The nanobody in this tutorial covers a patch of its target made largely from helices, where small nonpolar side chains lie beside a few polar and charged ones, with loops at the edges. The target is thiosulfate sulfurtransferase like domain containing 1, from placental mammals, a member of the rhodanese-like family. All structures and binding outcomes here are computed: they are reasonable guesses from a structure prediction model, and nothing has been measured.

Target sequence: MLRWQRGWAGAAFLPVARRTMAGAPTVSHPELRSLLAAGRARLFDVRSREEAAAGTIPGALNIPVSELESALQMEPAAFQALYSAEKPKLEDENLVFFCQMGKRGFQATQLARGLGYTGARNYAGAYREWLEKEGQR

Starting nanobody: QVQLVESGGGLVQPRGSLRLSCAASGFISSLLLVSWYRQAPGKEREMVSTINISDGITNYSDSVKGRFTISRDNAKNTVYLHMNSLKPEDTAVYYCNAFTRRGNPWGQGTQVTVSS

Computed backbone of the complex, before any changes:
């Protein structure tokens, strides 16, 4: 097990990691709105608790990126107790991650995909874009 | 950093009761969730119960629902597992686990033995 990863060691796995990071799927603002209106997406705000408390995208579940790996590996009942929401299943589609400016959302998407959540997508426009497009009143 | 110390394990007769304690110390403000796990000989560790520190929401495994109660005393930074109607199948090492902003520490465990 450890030898397999170490035996392929270093340089060989760097190219694989780069390919997965470069290929992280995204969702645009119009597509996100369409998915949310159809009930086809679950939205995750990976900013800090303080940031999310100051405002978030309606319906988003806040899981700071710093705890996301541990959260996605929790027992479902513990996840429910902590986040008041059902833990996503590995086969779920359109698990959309976002942050303030895009960087943490990209990191979260890659992390979730590495854990087997192949339906994970990055809302790269992030909360800044959401506020711009929704808050024009 | 959070440290956890369990206590209250021991030998108990079937249908008896026992209270386990999980005392938390250190960087307690980072504490989000406390859970009890157990591991019987030759078995995988399994979750028993969990409590959200901020709002007190609890959850239980099906094997202990109605018999075990998790609670907290915020003044003492302690989480309790009240075990009633104990059965031989409840025999295990019981571990406390915390989910925090900075990691997921474990206690060292306390043995519960329900005599046949």
């Amino acid at each position: 097990m450890l030898r397999w990863q170490r035996g392929w060691a270093g340089a060989a796995f760097l190219p694989v990691a780069r390919r997965t990071m470069a290929g992280a799927p995204t969702v645009s603002h119009p597509e996100l709105r369409s998915l949310l209106a159809a009930g086809r997406a679950r939205l995750f705000d990976v900013r800090s608790r303080e940031e999310a408390a100051a405002g978030t995208i309606p319906g988003a579940l806040n899981i700071p990126v710093s705890e996301l790996e541990s959260a996605l590996q929790m027992e479902p009942a513990a996840f429910q107790a902590l986040y008041s929401a059902e833990k996503p299943k590995l086969e779920d589609e359109n698990l959309v991650f976002f942050c303030q400016m895009g960087k943490r959302g990209f990191q979260a998407t890659q992390l979730a995909r590495g854990l087997g959540y192949t339906g994970a997508r990055n809302y790269a426009g992030a909360y800044r874009e959401w506020l711009e497009k929704e808050g024009q009143r | 950093q959070v440290q956890l110390v369990e206590s209250g394990g021991g030998l108990v007769q079937p249908r008896g009761s026992l209270r386990l304690s999980c005392a938390a110390s250190g960087f307690i403000s980072s504490l989000l969730l406390v859970s009890w796990y157990r591991q019987a000989p030759g078995k995988e560790r399994e979750m028993v119960s969990t409590i959200n520190i901020s709002d007190g929401i609890t959850n239980y495994s099906d094997s202990v629902k109605g018999r075990f109660t998790i609670s907290r005393d915020n003044a003492k930074n302690t989480v309790y597992l009240h075990m009633n109607s104990l059965k031989p199948e409840d025999t295990a090492v019981y571990y406390c686990n915390a989910f925090t902003r900075r990691g997921n520490p474990w206690g060292q465990g306390t043995q519960v033995t329900v005599s046949s």

Both chains are numbered sequentially, so nanobody positions don't follow antibody numbering schemes.

In the starting model, CDR1 places L32 against target R49, and L33 against target A81 and L82. In CDR2, the N52 side chain hydrogen-bonds to the backbone of A81 and L82, while N59 sits on A77. Framework residue M47 covers E75 and A77. In CDR3, F99 spans E67, S70, A71, M74 and L82, and R101 lies near R49, another positive charge.

Each mutant below is built on the working design, meaning the best one so far. Before reading on from each swap, try to guess how it fares.

### Mutant 1: L33->F + N104->S

L33, in CDR1, touches target A81 and L82. N104, in CDR3, only grazes S70. The first swap brings a larger, aromatic side chain; the second a smaller polar one. Predicted affinity is much lower, so the starting nanobody remains the working design. Neither new side chain is placed reliably. The added bulk at 33 may fit poorly, but the two swaps came together and can't be judged separately.

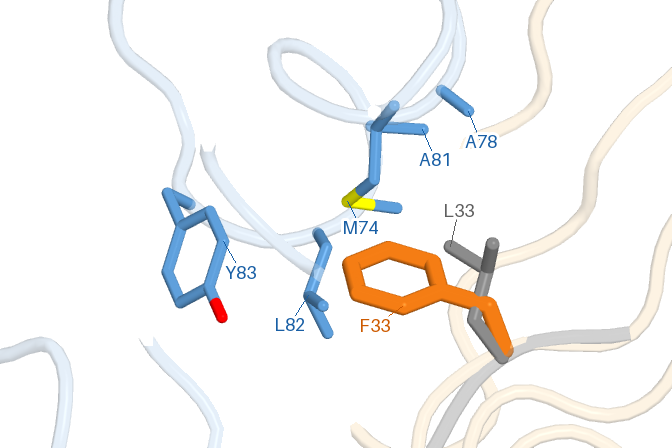
Close-up of L33->F laid onto the earlier pose, with the old side chain gray, the new one orange and target residues M74, A78, A81, L82 and Y83 blue. In every panel, a dashed line is a polar contact in that particular model; the discussion ignores those that don't recur across predictions.

### Mutant 2: F99->L

F99 is the broadest contact in CDR3, lying against target E67, S70, A71, M74 and L82. Leucine keeps the nonpolar character but is smaller and not aromatic. The modelled interface deteriorates sharply, and F99 stays. The model finds no dependable position for L99. A likely reason is that leucine cannot cover as much surface as the phenyl ring.

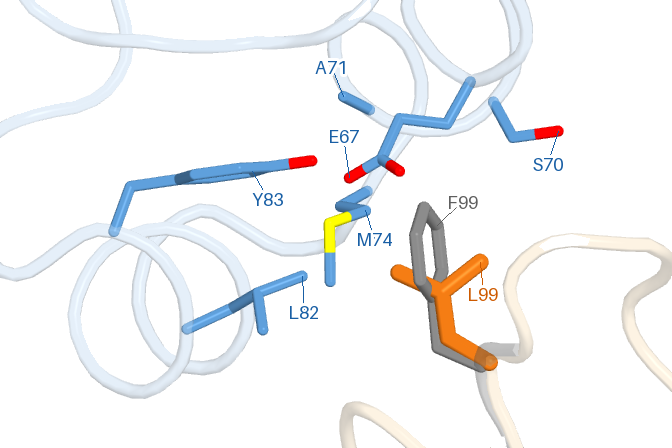
Close-up of F99->L laid onto the earlier pose, with target residues E67, S70, A71, M74, L82 and Y83.

### Mutant 3: L32->I + F99->L

This mutant repeats the leucine at 99 and adds a swap at L32, the CDR1 residue resting on target R49. Isoleucine has the same number of carbons as leucine, branched differently. The pair is predicted to diminish binding severely, and neither swap is kept. Both new side chains are left without a trustworthy placement. F99->L fared just as badly alone, so this result says little about isoleucine itself.

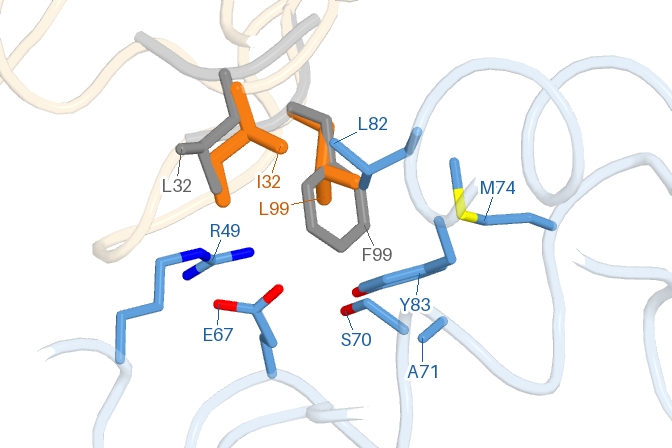
Close-up of L32->I and F99->L laid onto the earlier pose, with target residues R49, E67, S70, A71, M74, L82 and Y83.

### Mutant 4: N59->I

N59, at the far end of CDR2, sits against target A77. Isoleucine is of similar size but trades the polar amide for a hydrocarbon. Predicted affinity is lower, and asparagine is retained. I59 has no well-defined position in the model. A nonpolar side chain might seem suited to an alanine, so the contacts don't explain the loss.

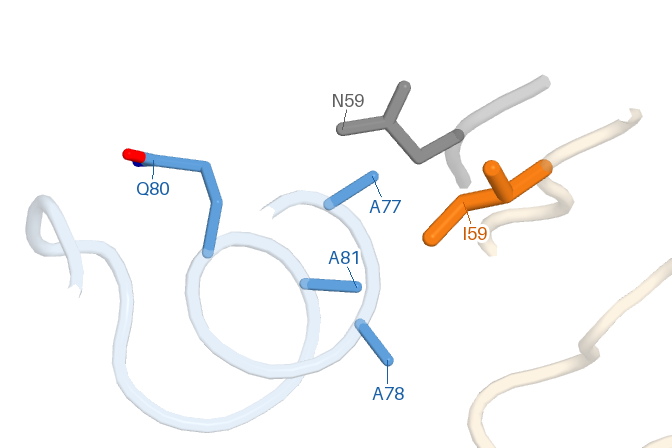
Close-up of N59->I, with target residues A77, A78, Q80 and A81.

### Mutant 5: N52->R

N52, in CDR2, uses its side chain to hydrogen-bond to the backbone of target A81 and L82. Arginine is longer, positively charged and also able to form several hydrogen bonds. The modelled interface improves, and R52 joins the working design.

The new side chain bonds to the backbone of L82 and to S84, and also lies against L82. Nearby, L32 now touches L82, T50 meets A81, and Y37 hydrogen-bonds to E75; M47 gives up E75 and F99 gives up E67. The gain probably comes from arginine's reach, which lets one residue hold both L82 and S84.

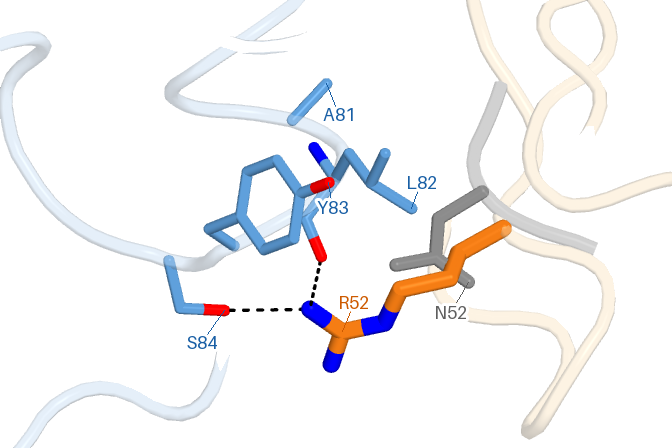
Close-up of N52->R, with target residues A81, L82, Y83 and S84.

### Mutant 6: L32->R

In the working design, L32 lies against target L82. Arginine puts a long, charged side chain in its place, in a neighborhood that includes target R49. This swap is predicted to diminish binding greatly, and L32 is kept.

R32 does make contact, with both R49 and L82. F99 regains E67, the backbone of G103 hydrogen-bonds to S70, and the N104 side chain bonds to the backbone of S70, though Y37 loses its bond to E75. Several contacts are gained, then, yet the prediction is far worse. Repulsion between R32 and R49, both positive, is a plausible cause.

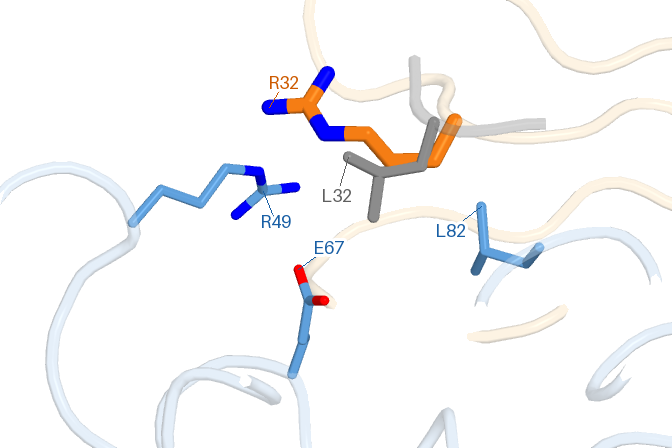
Close-up of L32->R, with target residues R49, E67 and L82.

### Mutant 7: L32->K

The same leucine, still against target L82, is now exchanged for lysine, which is also long and positively charged. Predicted affinity is much lower, and the working design is unchanged. K32 isn't given a clear position. As with arginine, a positive charge near R49 is the simplest explanation.

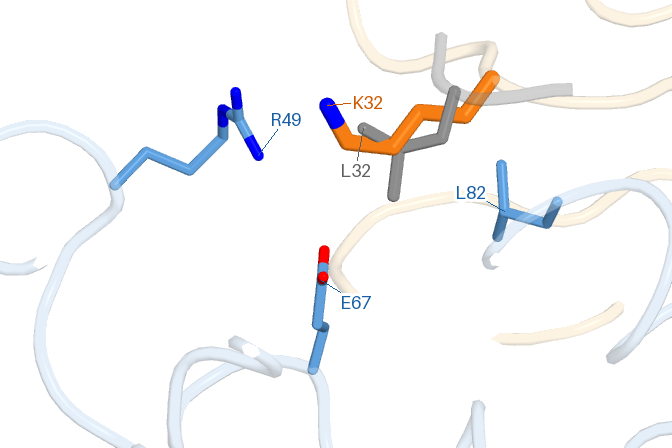
Close-up of L32->K, with target residues R49, E67 and L82.

### Mutant 8: L32->H + F99->P

Here L32, on target L82, becomes histidine, while F99, on S70, A71, M74 and L82, becomes proline. One swap adds a polar ring; the other replaces a large aromatic side chain with a small, rigid one. The modelled interface deteriorates badly, and both original residues stay. Neither replacement settles into a reliable pose. Two nonpolar contacts are probably weakened at once, and the mutant can't show which loss matters more.

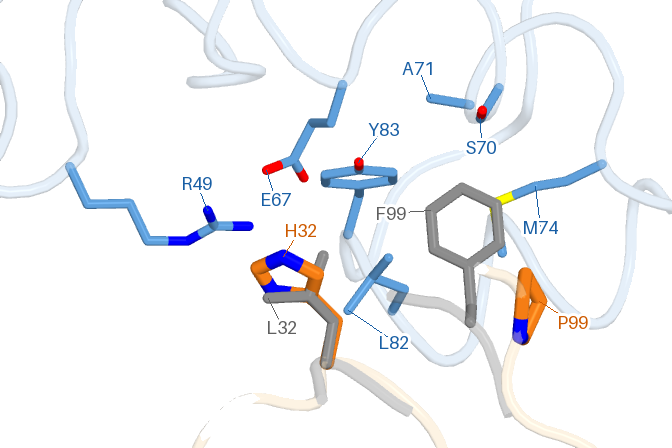
Close-up of L32->H and F99->P laid onto the earlier pose, with target residues R49, E67, S70, A71, M74, L82 and Y83.

### Mutant 9: R101->P

R101, in CDR3, lies near target R49 and offers no favorable contact there. Proline is compact, uncharged and conformationally restricted. The swap is predicted to boost binding, and P101 is carried forward along with R52. P101 touches E67, and its backbone hydrogen-bonds to S70. Removing one of two like charges likely helps, and the new contacts may add to it.

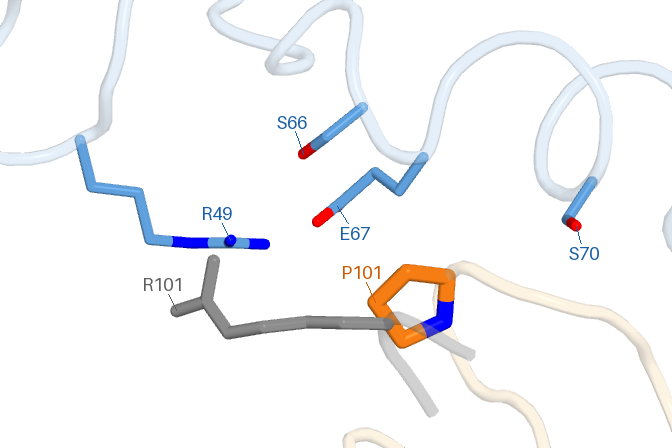
Close-up of R101->P, with target residues R49, S66, E67 and S70.

### Mutant 10: R52->A + N104->L

R52 hydrogen-bonds to S84 and to the backbone of L82, and also lies against L82. N104 makes only marginal contact with S70, Q73 and M74. Alanine cuts the first side chain short; leucine makes the second nonpolar. Predicted affinity falls a long way, and neither swap is adopted. The model is unsure where both new side chains sit. Alanine cannot make arginine's side-chain hydrogen bonds, which may account for much of the damage, but the mutant doesn't isolate either swap.

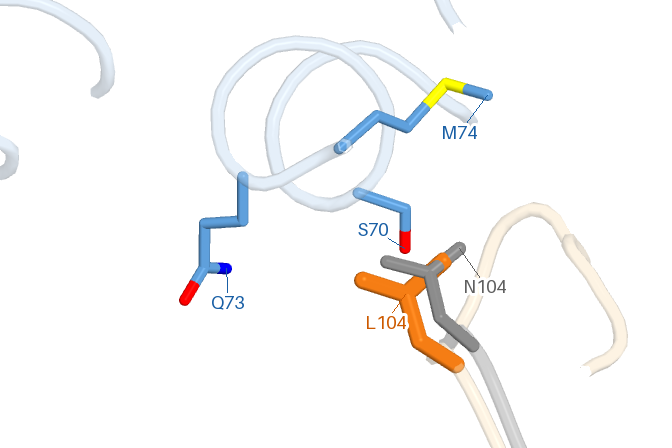
Close-up of N104->L, with target residues S70, Q73 and M74.

### Mutant 11: T50->G

T50, in CDR2, touches target A81. Glycine removes the side chain altogether. Predicted affinity is essentially unchanged, so the working design keeps threonine. G50 has no lasting contact with the target, while N59 now reaches A81. That replacement contact may offset the one lost.

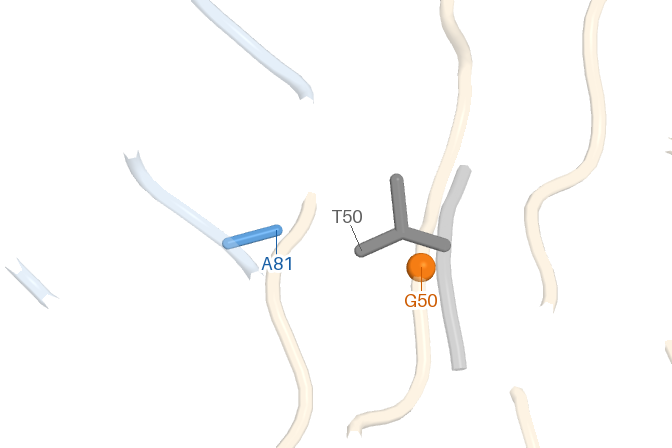
Close-up of T50->G, with target residue A81.

### Mutant 12: N59->W

In the working design N59 makes only slight contact with target A81. Tryptophan offers a much larger aromatic surface. Even so, the modelled interface deteriorates, and N59 stays.

W59 does lie against A77, and the R52 side chain gains a hydrogen bond to the backbone of A81. Against that, Y37 loses E75, T50 loses A81, and the backbone of P101 loses its bond to S70. The large ring may win its own contact at the expense of its neighbors.

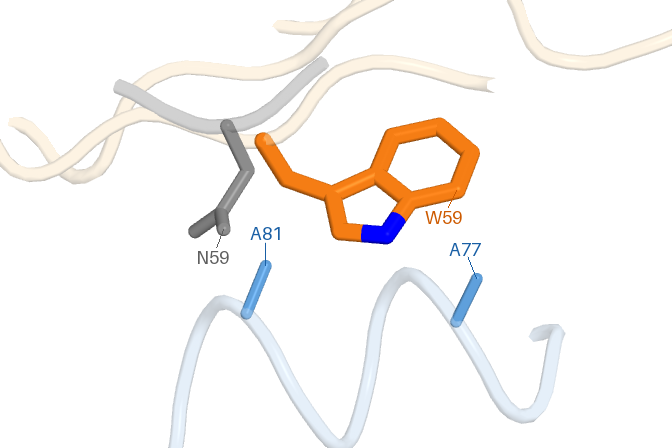
Close-up of N59->W, with target residues A77 and A81.

### Mutant 13: N59->G

The same asparagine, with its slight contact to target A81, is now reduced to glycine, which has no side chain. Predicted affinity is much lower, and asparagine is kept again. G59 holds no stable contact, yet R52 gains a hydrogen bond to the backbone of A81. So little contact is lost that the interface doesn't explain the size of the drop.

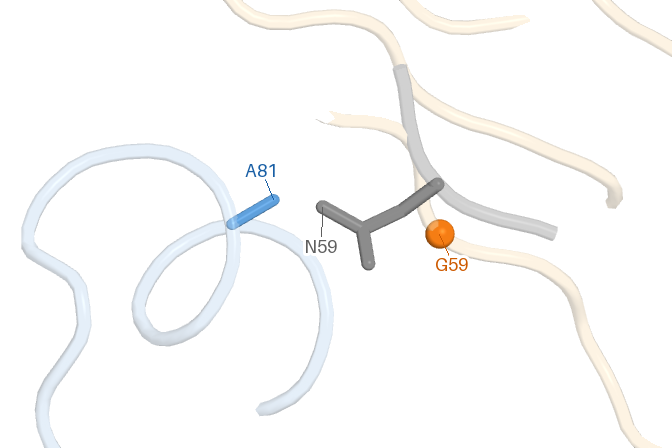
Close-up of N59->G, with target residue A81.

### Mutant 14: P101->Y

P101 touches target E67, and its backbone hydrogen-bonds to S70. Tyrosine is also uncharged, but larger, aromatic and able to hydrogen-bond through its hydroxyl. The swap is predicted to diminish binding, and proline remains. Y101 has only faint contact with S66 and E67, and the backbone bond to S70 is gone. Losing that bond and the closer fit to E67 probably outweighs the extra size.

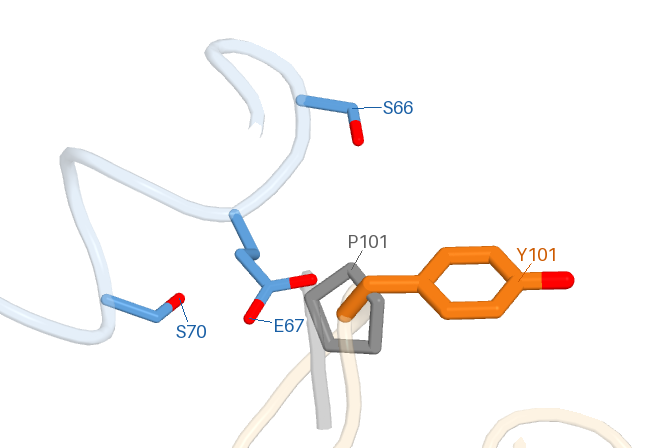
Close-up of P101->Y, with target residues S66, E67 and S70.

### Mutant 15: L33->E

L33 now touches target A78 as well as A81 and L82, all nonpolar. Glutamate introduces a negative charge. The modelled interface deteriorates heavily, and leucine stays. E33 can't be positioned with confidence. A charged group is likely a poor match for this nonpolar pocket of contacts.

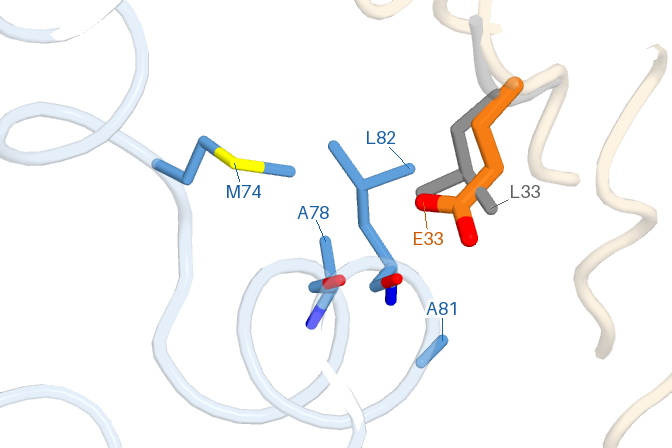
Close-up of L33->E laid onto the earlier pose, with target residues M74, A78, A81 and L82.

### Mutant 16: L33->W

At the same position, against A78, A81 and L82, tryptophan stays largely nonpolar but is far bulkier than leucine. This swap too is predicted to diminish binding greatly, and L33 is retained. The model gives W33 no clear placement. Since the chemistry is broadly compatible, size is the likelier problem.

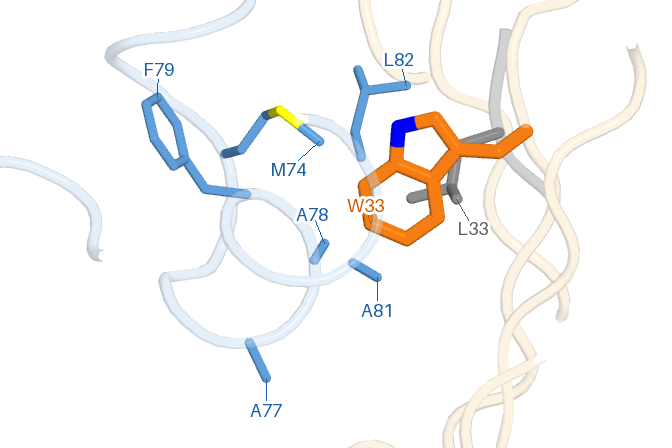
Close-up of L33->W laid onto the earlier pose, with target residues M74, A77, A78, F79, A81 and L82.

### Mutant 17: F99->V + N104->L

F99 spans target E67, S70, A71, M74 and L82, while N104 barely meets S70, Q73 and M74. Valine shrinks the first side chain; leucine makes the second nonpolar. Predicted affinity is higher, and both swaps enter the working design.

V99 keeps only M74, but L104 now lies firmly against S70, Q73 and M74. L32 reaches E67, and the backbone of T100 hydrogen-bonds to S70, while R52 loses its bond to S84. Nonpolar contact may have shifted from position 99 to 104. The swaps were made together, so the gain belongs to the pair.

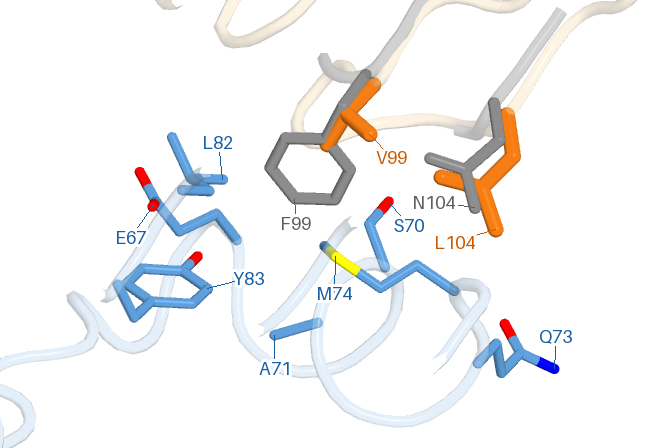
Close-up of F99->V and N104->L, with target residues E67, S70, A71, Q73, M74, L82 and Y83.

### The final design

The last working design is the best overall. It carries N52->R, R101->P, F99->V and N104->L, and its predicted affinity is far higher than that of the starting nanobody.

Final nanobody: QVQLVESGGGLVQPRGSLRLSCAASGFISSLLLVSWYRQAPGKEREMVSTIRISDGITNYSDSVKGRFTISRDNAKNTVYLHMNSLKPEDTAVYYCNAVTPRGLPWGQGTQVTVSS

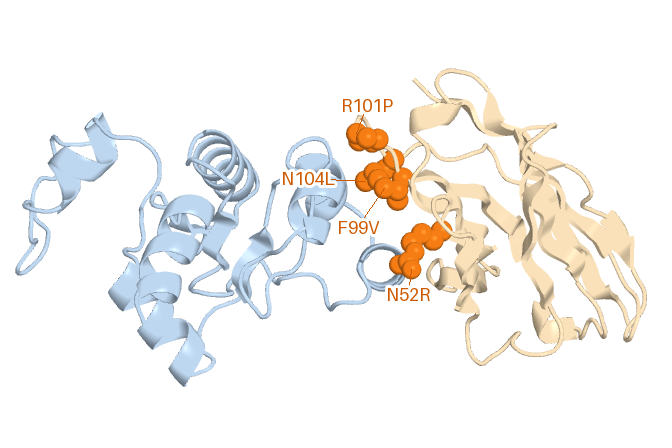
The whole final complex, with the target pale blue, the nanobody pale orange and the side chains that differ from the start shown as orange spheres.

### What this target wants from a binder

The predictions favor a medium-sized, nonpolar CDR1. At 33, leucine suits target A78, A81 and L82; glutamate and tryptophan each fare much worse alone, and phenylalanine fails in a pair. At 32, leucine is again preferred, and positive charge near R49 is best avoided. Isoleucine and histidine were tried there only alongside changes at 99, so they remain unresolved.

In CDR2, position 52 favors a long side chain that can hydrogen-bond around L82, as arginine does. Alanine looks unpromising, though it was tested only in a pair. Asparagine at 59 is worth keeping: isoleucine, tryptophan and glycine all lower predicted affinity, for reasons the contacts leave partly open. Position 50 appears tolerant, at least of glycine.

In CDR3, compact, uncharged proline at 101 is favored beside E67 and S70 over both arginine and tyrosine. Positions 99 and 104 are best considered together. Leucine at 99 is much worse than phenylalanine when 104 is asparagine, yet valine at 99 succeeds with leucine at 104. That same leucine at 104 was also part of a failed pair with R52->A, so its value may depend on its partners.

Overall, the predictions favor modest nonpolar side chains over the alanines, L82 and M74, hydrogen bonds to S70 and the L82 backbone, and no added positive charge facing R49.